# An antibody Fv against an actinomycete helix-turn-helix protein

A lone tyrosine marks the binding site on the target, a DNA-binding helix-turn-helix protein from Actinomycetes, possibly represented here by a single domain. It lies near the start of a glutamate-rich helix, joined by a short loop to the preceding helix. All structures are predictions, and every verdict on binding comes from scoring those models rather than from measurement.

Target sequence: MHSLERTIKAELTAFNLTQMDLAKALGVNISTVNRKLNGSSSFTIAELRTVATFLNLNFYELTALAEEREKRARNK

Starting Fv: VH: QVQLQQSGAELARPGASVKLSCKASGYTFTGYFMSWVKQRTGQGLEWIGENYINIDRIYHNEKFRGKATLTADKSSSTAYVQLSSLTSEDSAVYFCARREYGVGLVYWGQGTLVTVSA VL: DVLMTQTPLSLPVSLGDQASISCRSSQSLLEGNGNSFLEWYLQKPGQSPKLLIYKVSNRASGVPDRFSGSGSGTDFTLKISRVEAEDLGVYYCFQSSYLPMTFGGGTKLEIK

Predicted complex (target, then binder):
Amino acid sequence: MHSLERTIKAELTAFNLTQMDLAKALGVNISTVNRKLNGSSSFTIAELRTVATFLNLNFYELTALAEEREKRARNK
Amino acid sequence: QVQLQQSGAELARPGASVKLSCKASGYTFTGYFMSWVKQRTGQGLEWIGENYINIDRIYHNEKFRGKATLTADKSSSTAYVQLSSLTSEDSAVYFCARREYGVGLVYWGQGTLVTVSA
Amino acid sequence: DVLMTQTPLSLPVSLGDQASISCRSSQSLLEGNGNSFLEWYLQKPGQSPKLLIYKVSNRASGVPDRFSGSGSGTDFTLKISRVEAEDLGVYYCFQSSYLPMTFGGGTKLEIK
């Protein structure tokens, strides 16, 4: 599981938002979101900017949180 | 109670280097971005860059790459900007500011004046 | 780089007037869901800047409701409904959507 997708899932949970809510924000069905969050397909950059704004973050804040999660995983 | 305390004024000669400090208190230092902002006397603000402290990720303004080096000491909760190869163009007040996620630069230091004089 | 252009450079007012400051970006700041990371700061003489408005129209904590922000895409406005003496100083817009993050050139709000 990729650190970016884990970060997105963690932020959704922290704000009581669902994957359906994210699907609506992206203009895709929930099965598409499930595949992107499980790593079966990729988010585009435009999609990640939309994810960030949906989570009340700018793009660079989202990517920094994801990088931090990856570093914590390596140190375990 | 968040506070950013910056180091005192610097007087330097052209070609020298100075290292400015910004000591943070009242929050978990490593959990936030620290931005640096330049303001020449009587002029506007310029964003130098920022450091996401926990992982030492630097986001540069390319205009300042090679001029300004952003670092931090996690153990002392202190962020730094080092200015190298000083010229009169570097004479300015330098601010540190903590970014609040999804908001902006909410907490600012008091600024440090750098004067470059022959 | 995203160039942020503010107008006017200087805005003389009488206390109690409405004031309006314009900020234009050289490219759209529109993110997904219609948000933009466009902020307004006030710097009083001898002080550090203070955040007033974030994400175009949200007032930062402790900012009076006489301050309001609006705009979309490339055109943004800060309005002060009734200027008070404590509002005098230099106003800057700032974008944090794209690197490098950039300030506008500033607008000095001063007494006629």

Binder residues are marked HC (heavy chain) or LC (light chain) and numbered sequentially along each chain; unmarked residues belong to the target. Initially, HC lies along the helix from Y60 to K71, while LC covers R49, T53, the N56–N58 loop and Y60. Each round is made from the parent, the best design so far, and compared with it.

## Contacts along the two helices

Round 1 combines HC E100R in CDR-H3 with LC N33K and LC F37L in CDR-L1, and is a far poorer predicted binder. In the parent, HC E100 and LC N33 only graze the target, whereas LC F37 rests on T53, L57 and N58. The variant cannot be placed reliably, so the added positive charge and the lost ring are both possible causes.

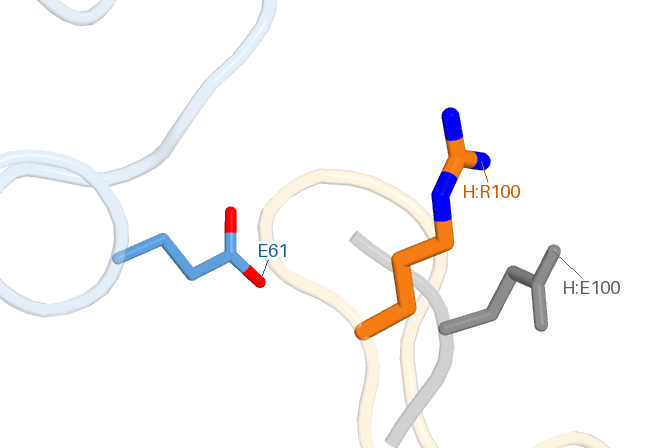
HC E100R near target E61, overlaid on the parent's pose, with the old side chain gray, the new one orange and target residues blue. Throughout, dashed lines are the polar contacts of just the one model drawn; the description keeps to bonds found in a majority of the models.

Round 2 makes HC F33L, HC Y59F and LC L99I, and the modelled interface deteriorates sharply. HC F33 in CDR-H1 ordinarily covers E61 and A64, while HC Y59 in CDR-H2 and LC L99 in CDR-L3 both meet Y60. All three replacements are hydrophobic, yet no convincing pose emerges, suggesting that shape matters somewhere in this group.

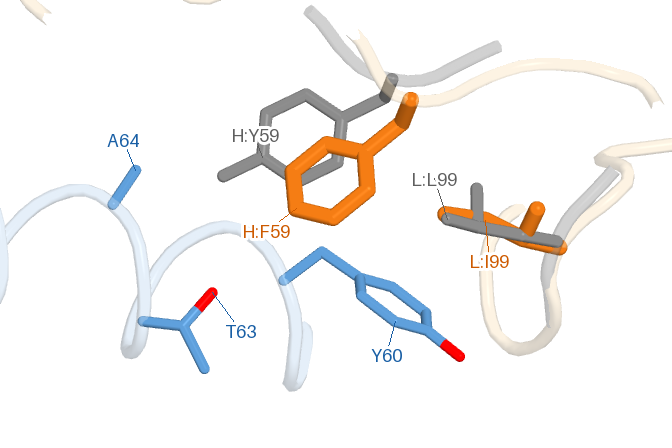
HC Y59F and LC L99I beside target Y60, T63 and A64.

In round 3, HC N54D, HC I55L and LC G32R are predicted to impair binding severely. The parent's HC N54 hydrogen-bonds to E68, HC I55 lies against E67, E68 and K71, and the LC G32 backbone bonds to T53. An aspartate could repel E68, and an arginine could be repelled by R49, but the pose is too uncertain to tell.

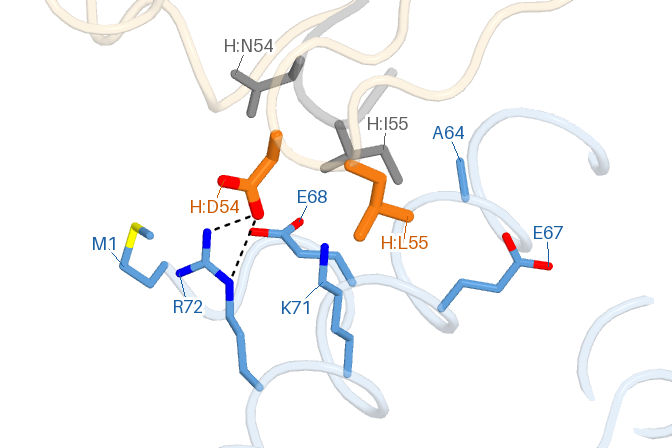
HC I55L and HC N54D with target residues including E67, E68 and K71.

With HC R99N, LC S96Q and LC Y98Q, round 4 is inferior by the score. HC R99 loses its packing on E61, and LC Y98 its packing on R49. The Fv settles in a different pose, where LC position 96, formerly just brushing N58 and Y60, makes a backbone hydrogen bond to R72. Removing contacts from both helices may loosen the original placement.

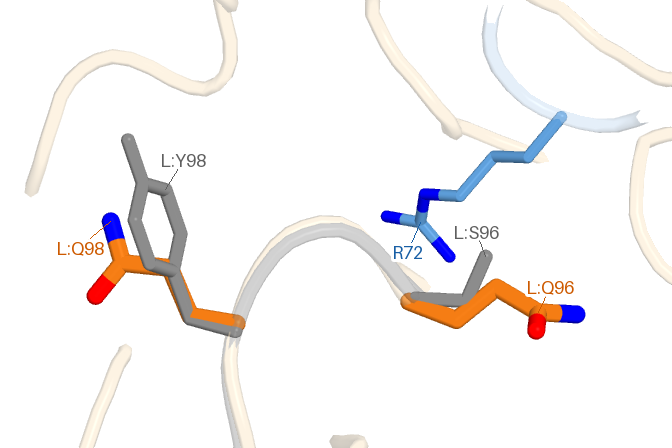
LC S96Q and LC Y98Q with target R72, the old binder overlaid on the new pose.

## CDR-H2, CDR-H3 and CDR-L1

Round 5 pairs HC N54S with LC G32D and yields a poorer predicted binder. The shorter serine keeps the hydrogen bond to E68 but not the packing against it. LC position 32 trades a backbone bond to T53 for packing on T50. Either loss could contribute.

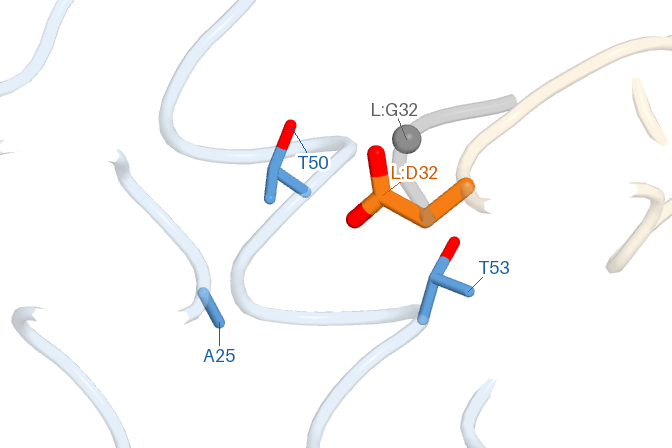
LC G32D beside target A25, T50 and T53.

Round 6 makes HC N54S, HC Y101W and LC G32D, and the modelled interface improves. HC S54 again bonds to E68, LC D32 both packs on and hydrogen-bonds to T50, and LC F37 leaves T53. HC W101 packs on E61 and L65, giving up the tyrosine's contact with L57.

The tryptophan is the only difference from round 5, so it accounts for the gain in this background. Its broad ring may cover L65 and the aliphatic stem of E61 more effectively, although the contacts alone do not show this. All three substitutions enter the parent.

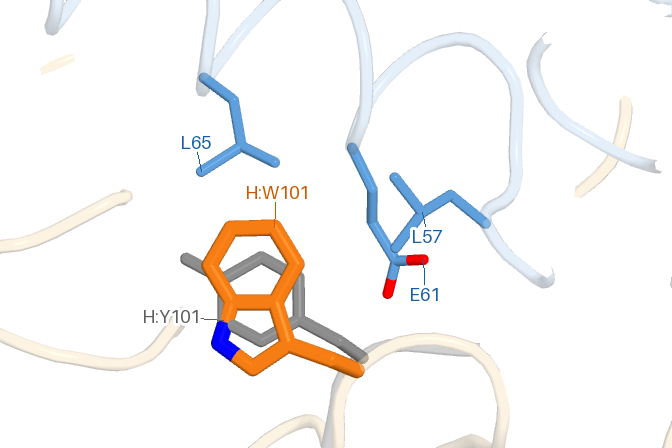
HC Y101W against target L57, E61 and L65.

## Around the central loop and the acidic helix

LC F37I and LC L99Y make round 7 far inferior by the score. The Fv adopts another pose: LC I37 finds no lasting partner in place of L57 and N58, and LC Y99 meets A14 instead of Y60. Isoleucine may be too short for the loop, or tyrosine too bulky beside Y60.

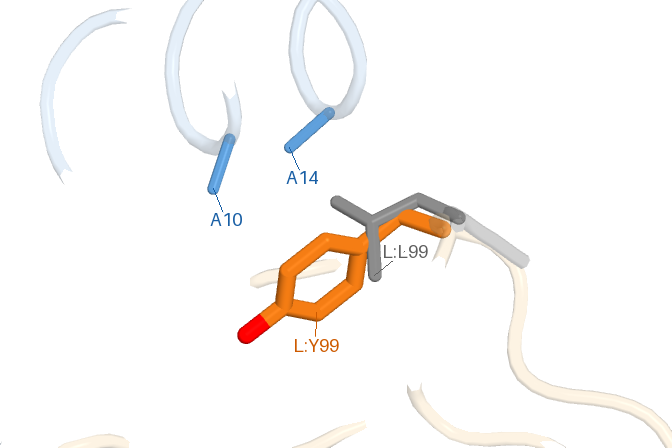
LC L99Y near target A10 and A14, with the old binder overlaid on the new pose.

Round 8 introduces HC Y52Q and LC L99D, which are predicted to impair binding greatly. HC Y52 in CDR-H2 offers both a ring against A64 and E68 and a hydrogen bond to E68; glutamine could supply the bond but not the flat surface. Aspartate replaces a nonpolar partner of Y60 with a charge. No dependable pose is available to test either explanation.

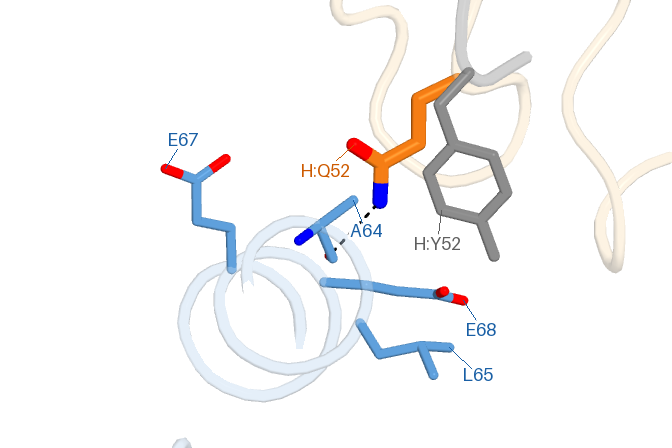
HC Y52Q with target A64, L65, E67 and E68.

After HC W101R and LC N33H in round 9, the modelled interface deteriorates markedly. The arginine packs on E61 and L65, adds L57 and forms a salt bridge with E11. The histidine moves from T53 to A25 and T50, bonding to the A25 backbone, while LC S97 loses its backbone bond to R49. The new contacts do not explain the decline, which may reflect that lost bond or the missing ring.

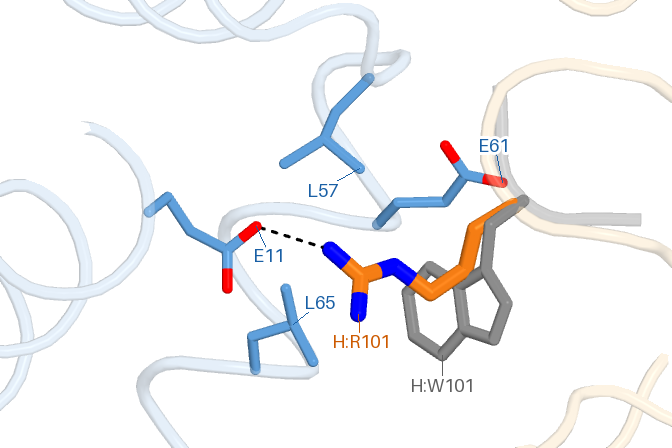
HC W101R among target E11, L57, E61 and L65.

## The R49 side and the middle of the site

Round 10, with LC L30V and LC S97D, is a better predicted binder. LC V30 packs on R49, where leucine had no consistent contact. LC D97 retains the backbone bond to R49 and adds a hydrogen bond to the F59 backbone. A carboxylate suits the exposed amides at the start of a helix, which may be part of the benefit.

Nearby, LC D32 shifts from T50 to T53 and F54, and the LC S96 backbone bonds to N58; farther off, HC I55 loses its backbone bond to K71. The two substitutions cannot be credited separately, and both are carried forward.

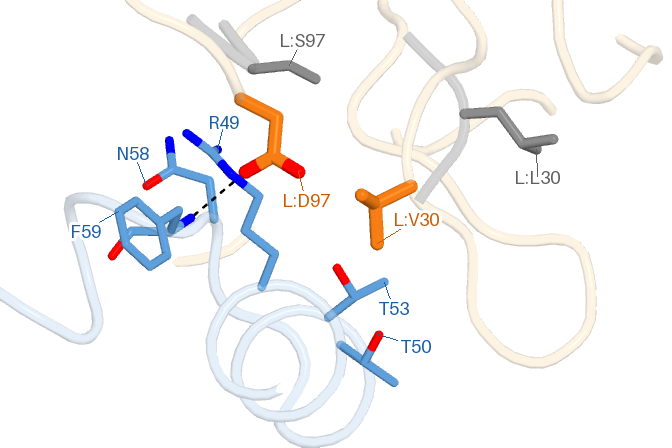
LC S97D and LC L30V with target R49, T50, T53, N58 and F59.

Round 11 tries HC Y59R, HC R99G and LC V30I, and is much inferior by the score. These positions face Y60, E61 and R49, respectively. Glycine removes a long, basic neighbour of E61, a plausible cost, but the variant has no trustworthy pose and the three effects remain entangled.

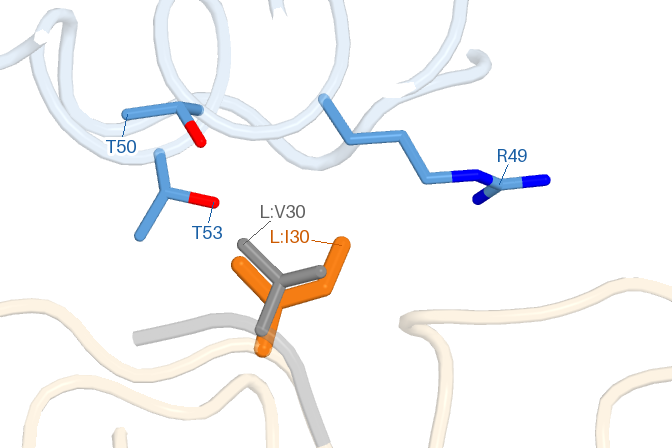
LC V30I near target R49, T50 and T53, overlaid on the parent's pose.

HC Y52L, HC R99N and HC E100H, combined in round 12, give a much poorer predicted binder. Leucine cannot reproduce the tyrosine's hydrogen bond to E68, and asparagine lacks the reach and charge of arginine beside E61. HC E100 has only marginal contact with E61 to lose. The placement is unresolved, so these explanations are tentative.

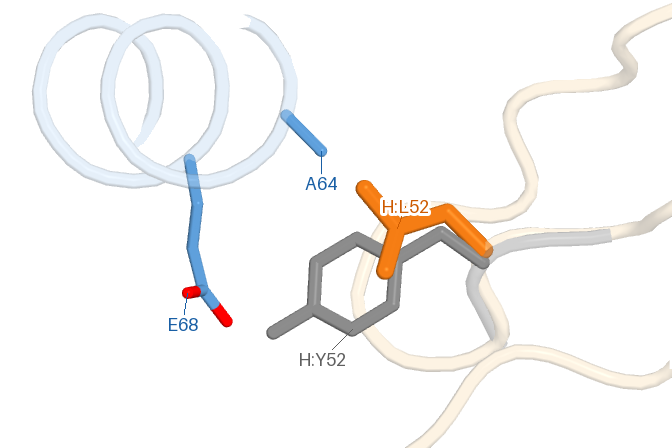
HC Y52L beside target A64 and E68, overlaid on the parent's pose.

In round 13, LC F37L and LC L99I are predicted to impair binding heavily. The parent's LC F37 now spans N56, L57 and N58, and LC L99 still meets Y60. These substitutions appeared separately in rounds 1 and 2, and once again no credible pose forms. At least one of the two positions appears sensitive to side-chain shape.

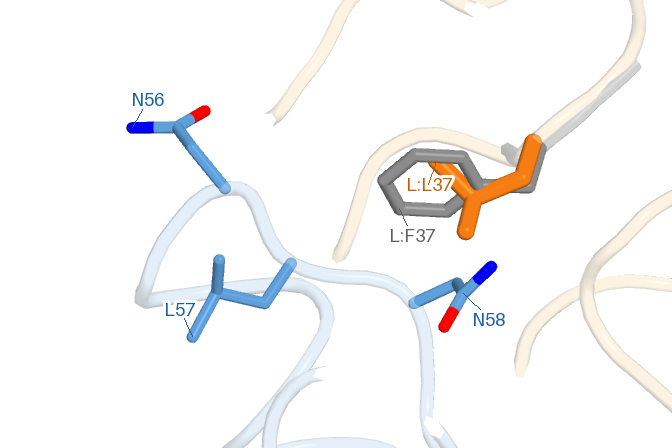
LC F37L at target N56, L57 and N58, overlaid on the parent's pose.

Round 14 combines HC W101R with LC D32G, and the modelled interface deteriorates steeply. Arginine again packs on L57, E61 and L65. Glycine gives up the packing on T53 and F54, only skimming T50 and T53, while LC N33 picks up F54 and LC D97 loses its bond to F59. Together with round 9, this suggests that arginine is a poor replacement for tryptophan, though it is never tested alone.

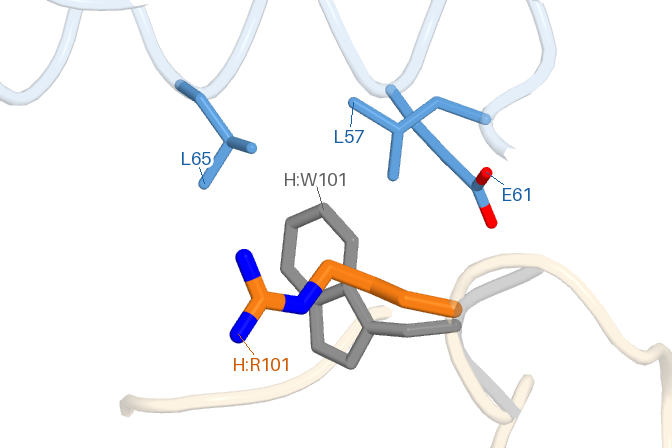
HC W101R against target L57, E61 and L65.

## Polar and aromatic positions across both chains

Round 15 carries LC K55N and LC D97F and is a far poorer predicted binder. LC K55 in CDR-L2 normally hydrogen-bonds to N56, which the shorter asparagine may not reach. Phenylalanine has no polar group to offer the F59 backbone. Without a well-defined pose, neither can be singled out.

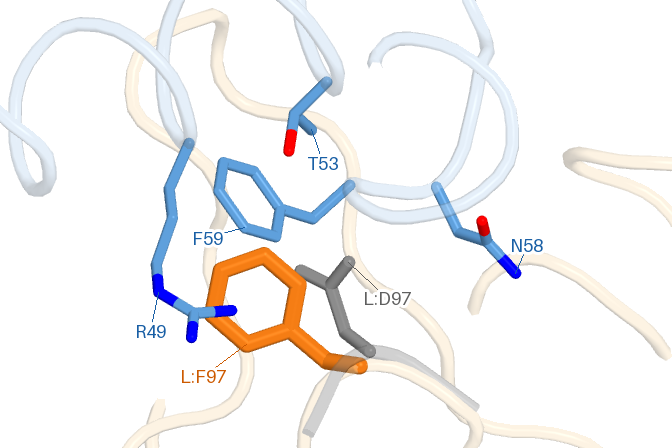
LC D97F with target R49, T53, N58 and F59, overlaid on the parent's pose.

With HC Y59V, LC D32Y and LC Y98F, round 16 is about level with the parent by the score. HC V59 loses Y60, but HC R57 gains hydrogen bonds to T63 and the Y60 backbone, and HC I55 regains its backbone bond to K71. LC Y32 adds A25 to the packing on T53 and F54. LC F98 keeps R49, suggesting that the hydroxyl is dispensable, while LC D97 loses its bond to F59. Gains and losses may cancel, and the parent is retained.

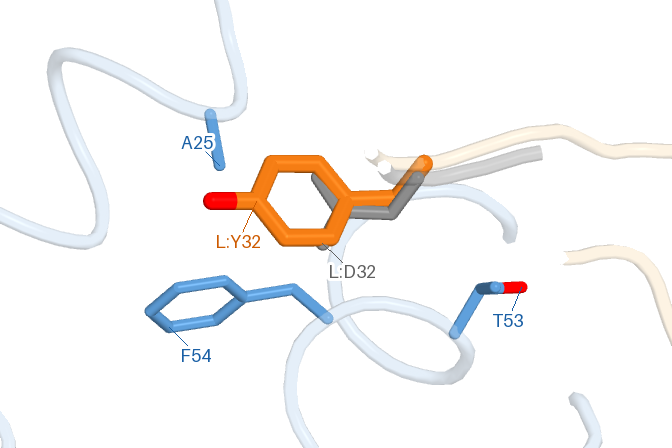
LC D32Y beside target A25, T53 and F54.

HC F33E and LC Y98W leave round 17 greatly inferior by the score. Glutamate replaces the ring over E61 and A64 with a charge likely to repel E61, and tryptophan adds bulk at R49. Either could account for the absence of a clear pose.

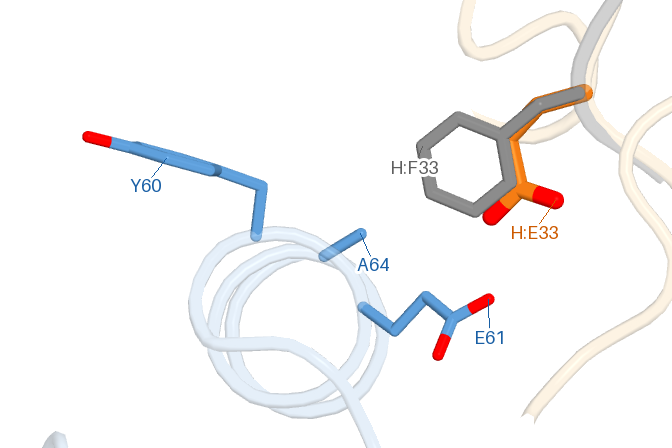
HC F33E near target Y60, E61 and A64, overlaid on the parent's pose.

Round 18 makes HC Y52M, LC D97M and LC Y98F, and is predicted to impair binding substantially. The methionines remove the polar groups facing E68 and the F59 backbone, and the Fv can no longer be positioned with certainty. LC Y98F keeps its R49 contact in round 16, making it the less likely cause.

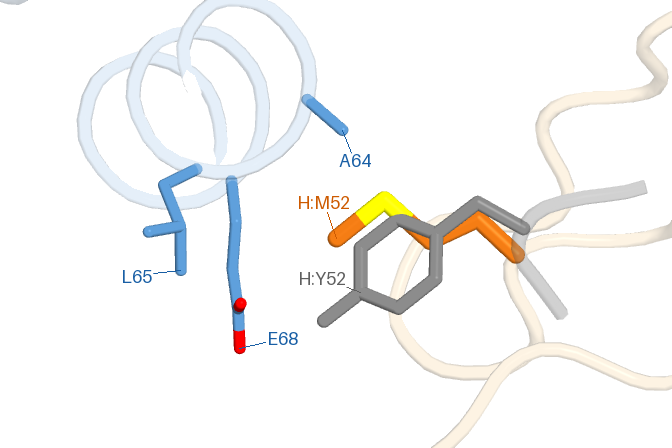
HC Y52M with target A64, L65 and E68.

## What the target asks of a binder

The best design comes from round 10 and carries HC N54S, HC Y101W, LC L30V, LC G32D and LC S97D. It is a far better predicted binder than the starting Fv, and its interface is modelled with confidence.

Final Fv: VH: QVQLQQSGAELARPGASVKLSCKASGYTFTGYFMSWVKQRTGQGLEWIGENYISIDRIYHNEKFRGKATLTADKSSSTAYVQLSSLTSEDSAVYFCARREWGVGLVYWGQGTLVTVSA VL: DVLMTQTPLSLPVSLGDQASISCRSSQSLVEDNGNSFLEWYLQKPGQSPKLLIYKVSNRASGVPDRFSGSGSGTDFTLKISRVEAEDLGVYYCFQSDYLPMTFGGGTKLEIK

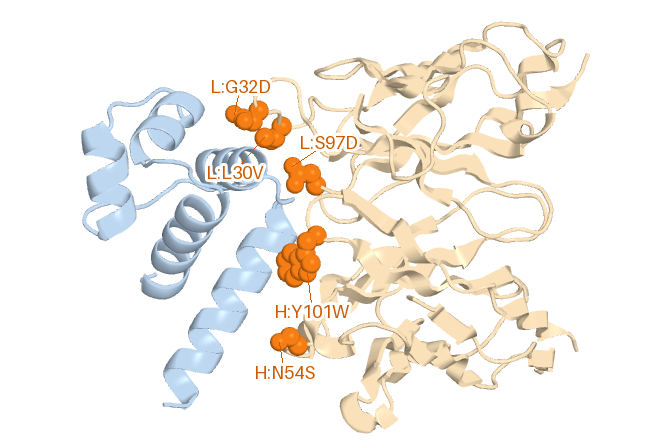
The final complex, with the target pale blue, the binder pale orange and side chains that differ from the start as orange spheres.

Along the acidic helix, the predictions favor aromatic surfaces backed by hydrogen-bond donors and basic residues. HC W101 covers E61 and L65, HC F33 covers E61 and A64, and HC Y52 joins HC S54 in bonding to E68. HC R57 forms a salt bridge with E67, while HC R99 and the HC G102 backbone meet E61.

On the light-chain side, they favor LC F37 across the N56–N58 loop, LC K55 at N56 and LC L99 against Y60. R49 is best met by LC V30 and a tyrosine or phenylalanine at LC position 98, with LC D97 reaching the F59 backbone. LC position 32 and HC position 59 appear to allow some latitude.

The predictions argue against removing the rings at HC positions 33, 52 and 101 or LC position 37, shortening HC R99, replacing LC L99, making LC position 97 hydrophobic, and placing acidic side chains against E61 or E68. These cautions all come from combined substitutions, so the evidence for any one is indirect; the clearest single preference is for tryptophan over tyrosine at HC position 101.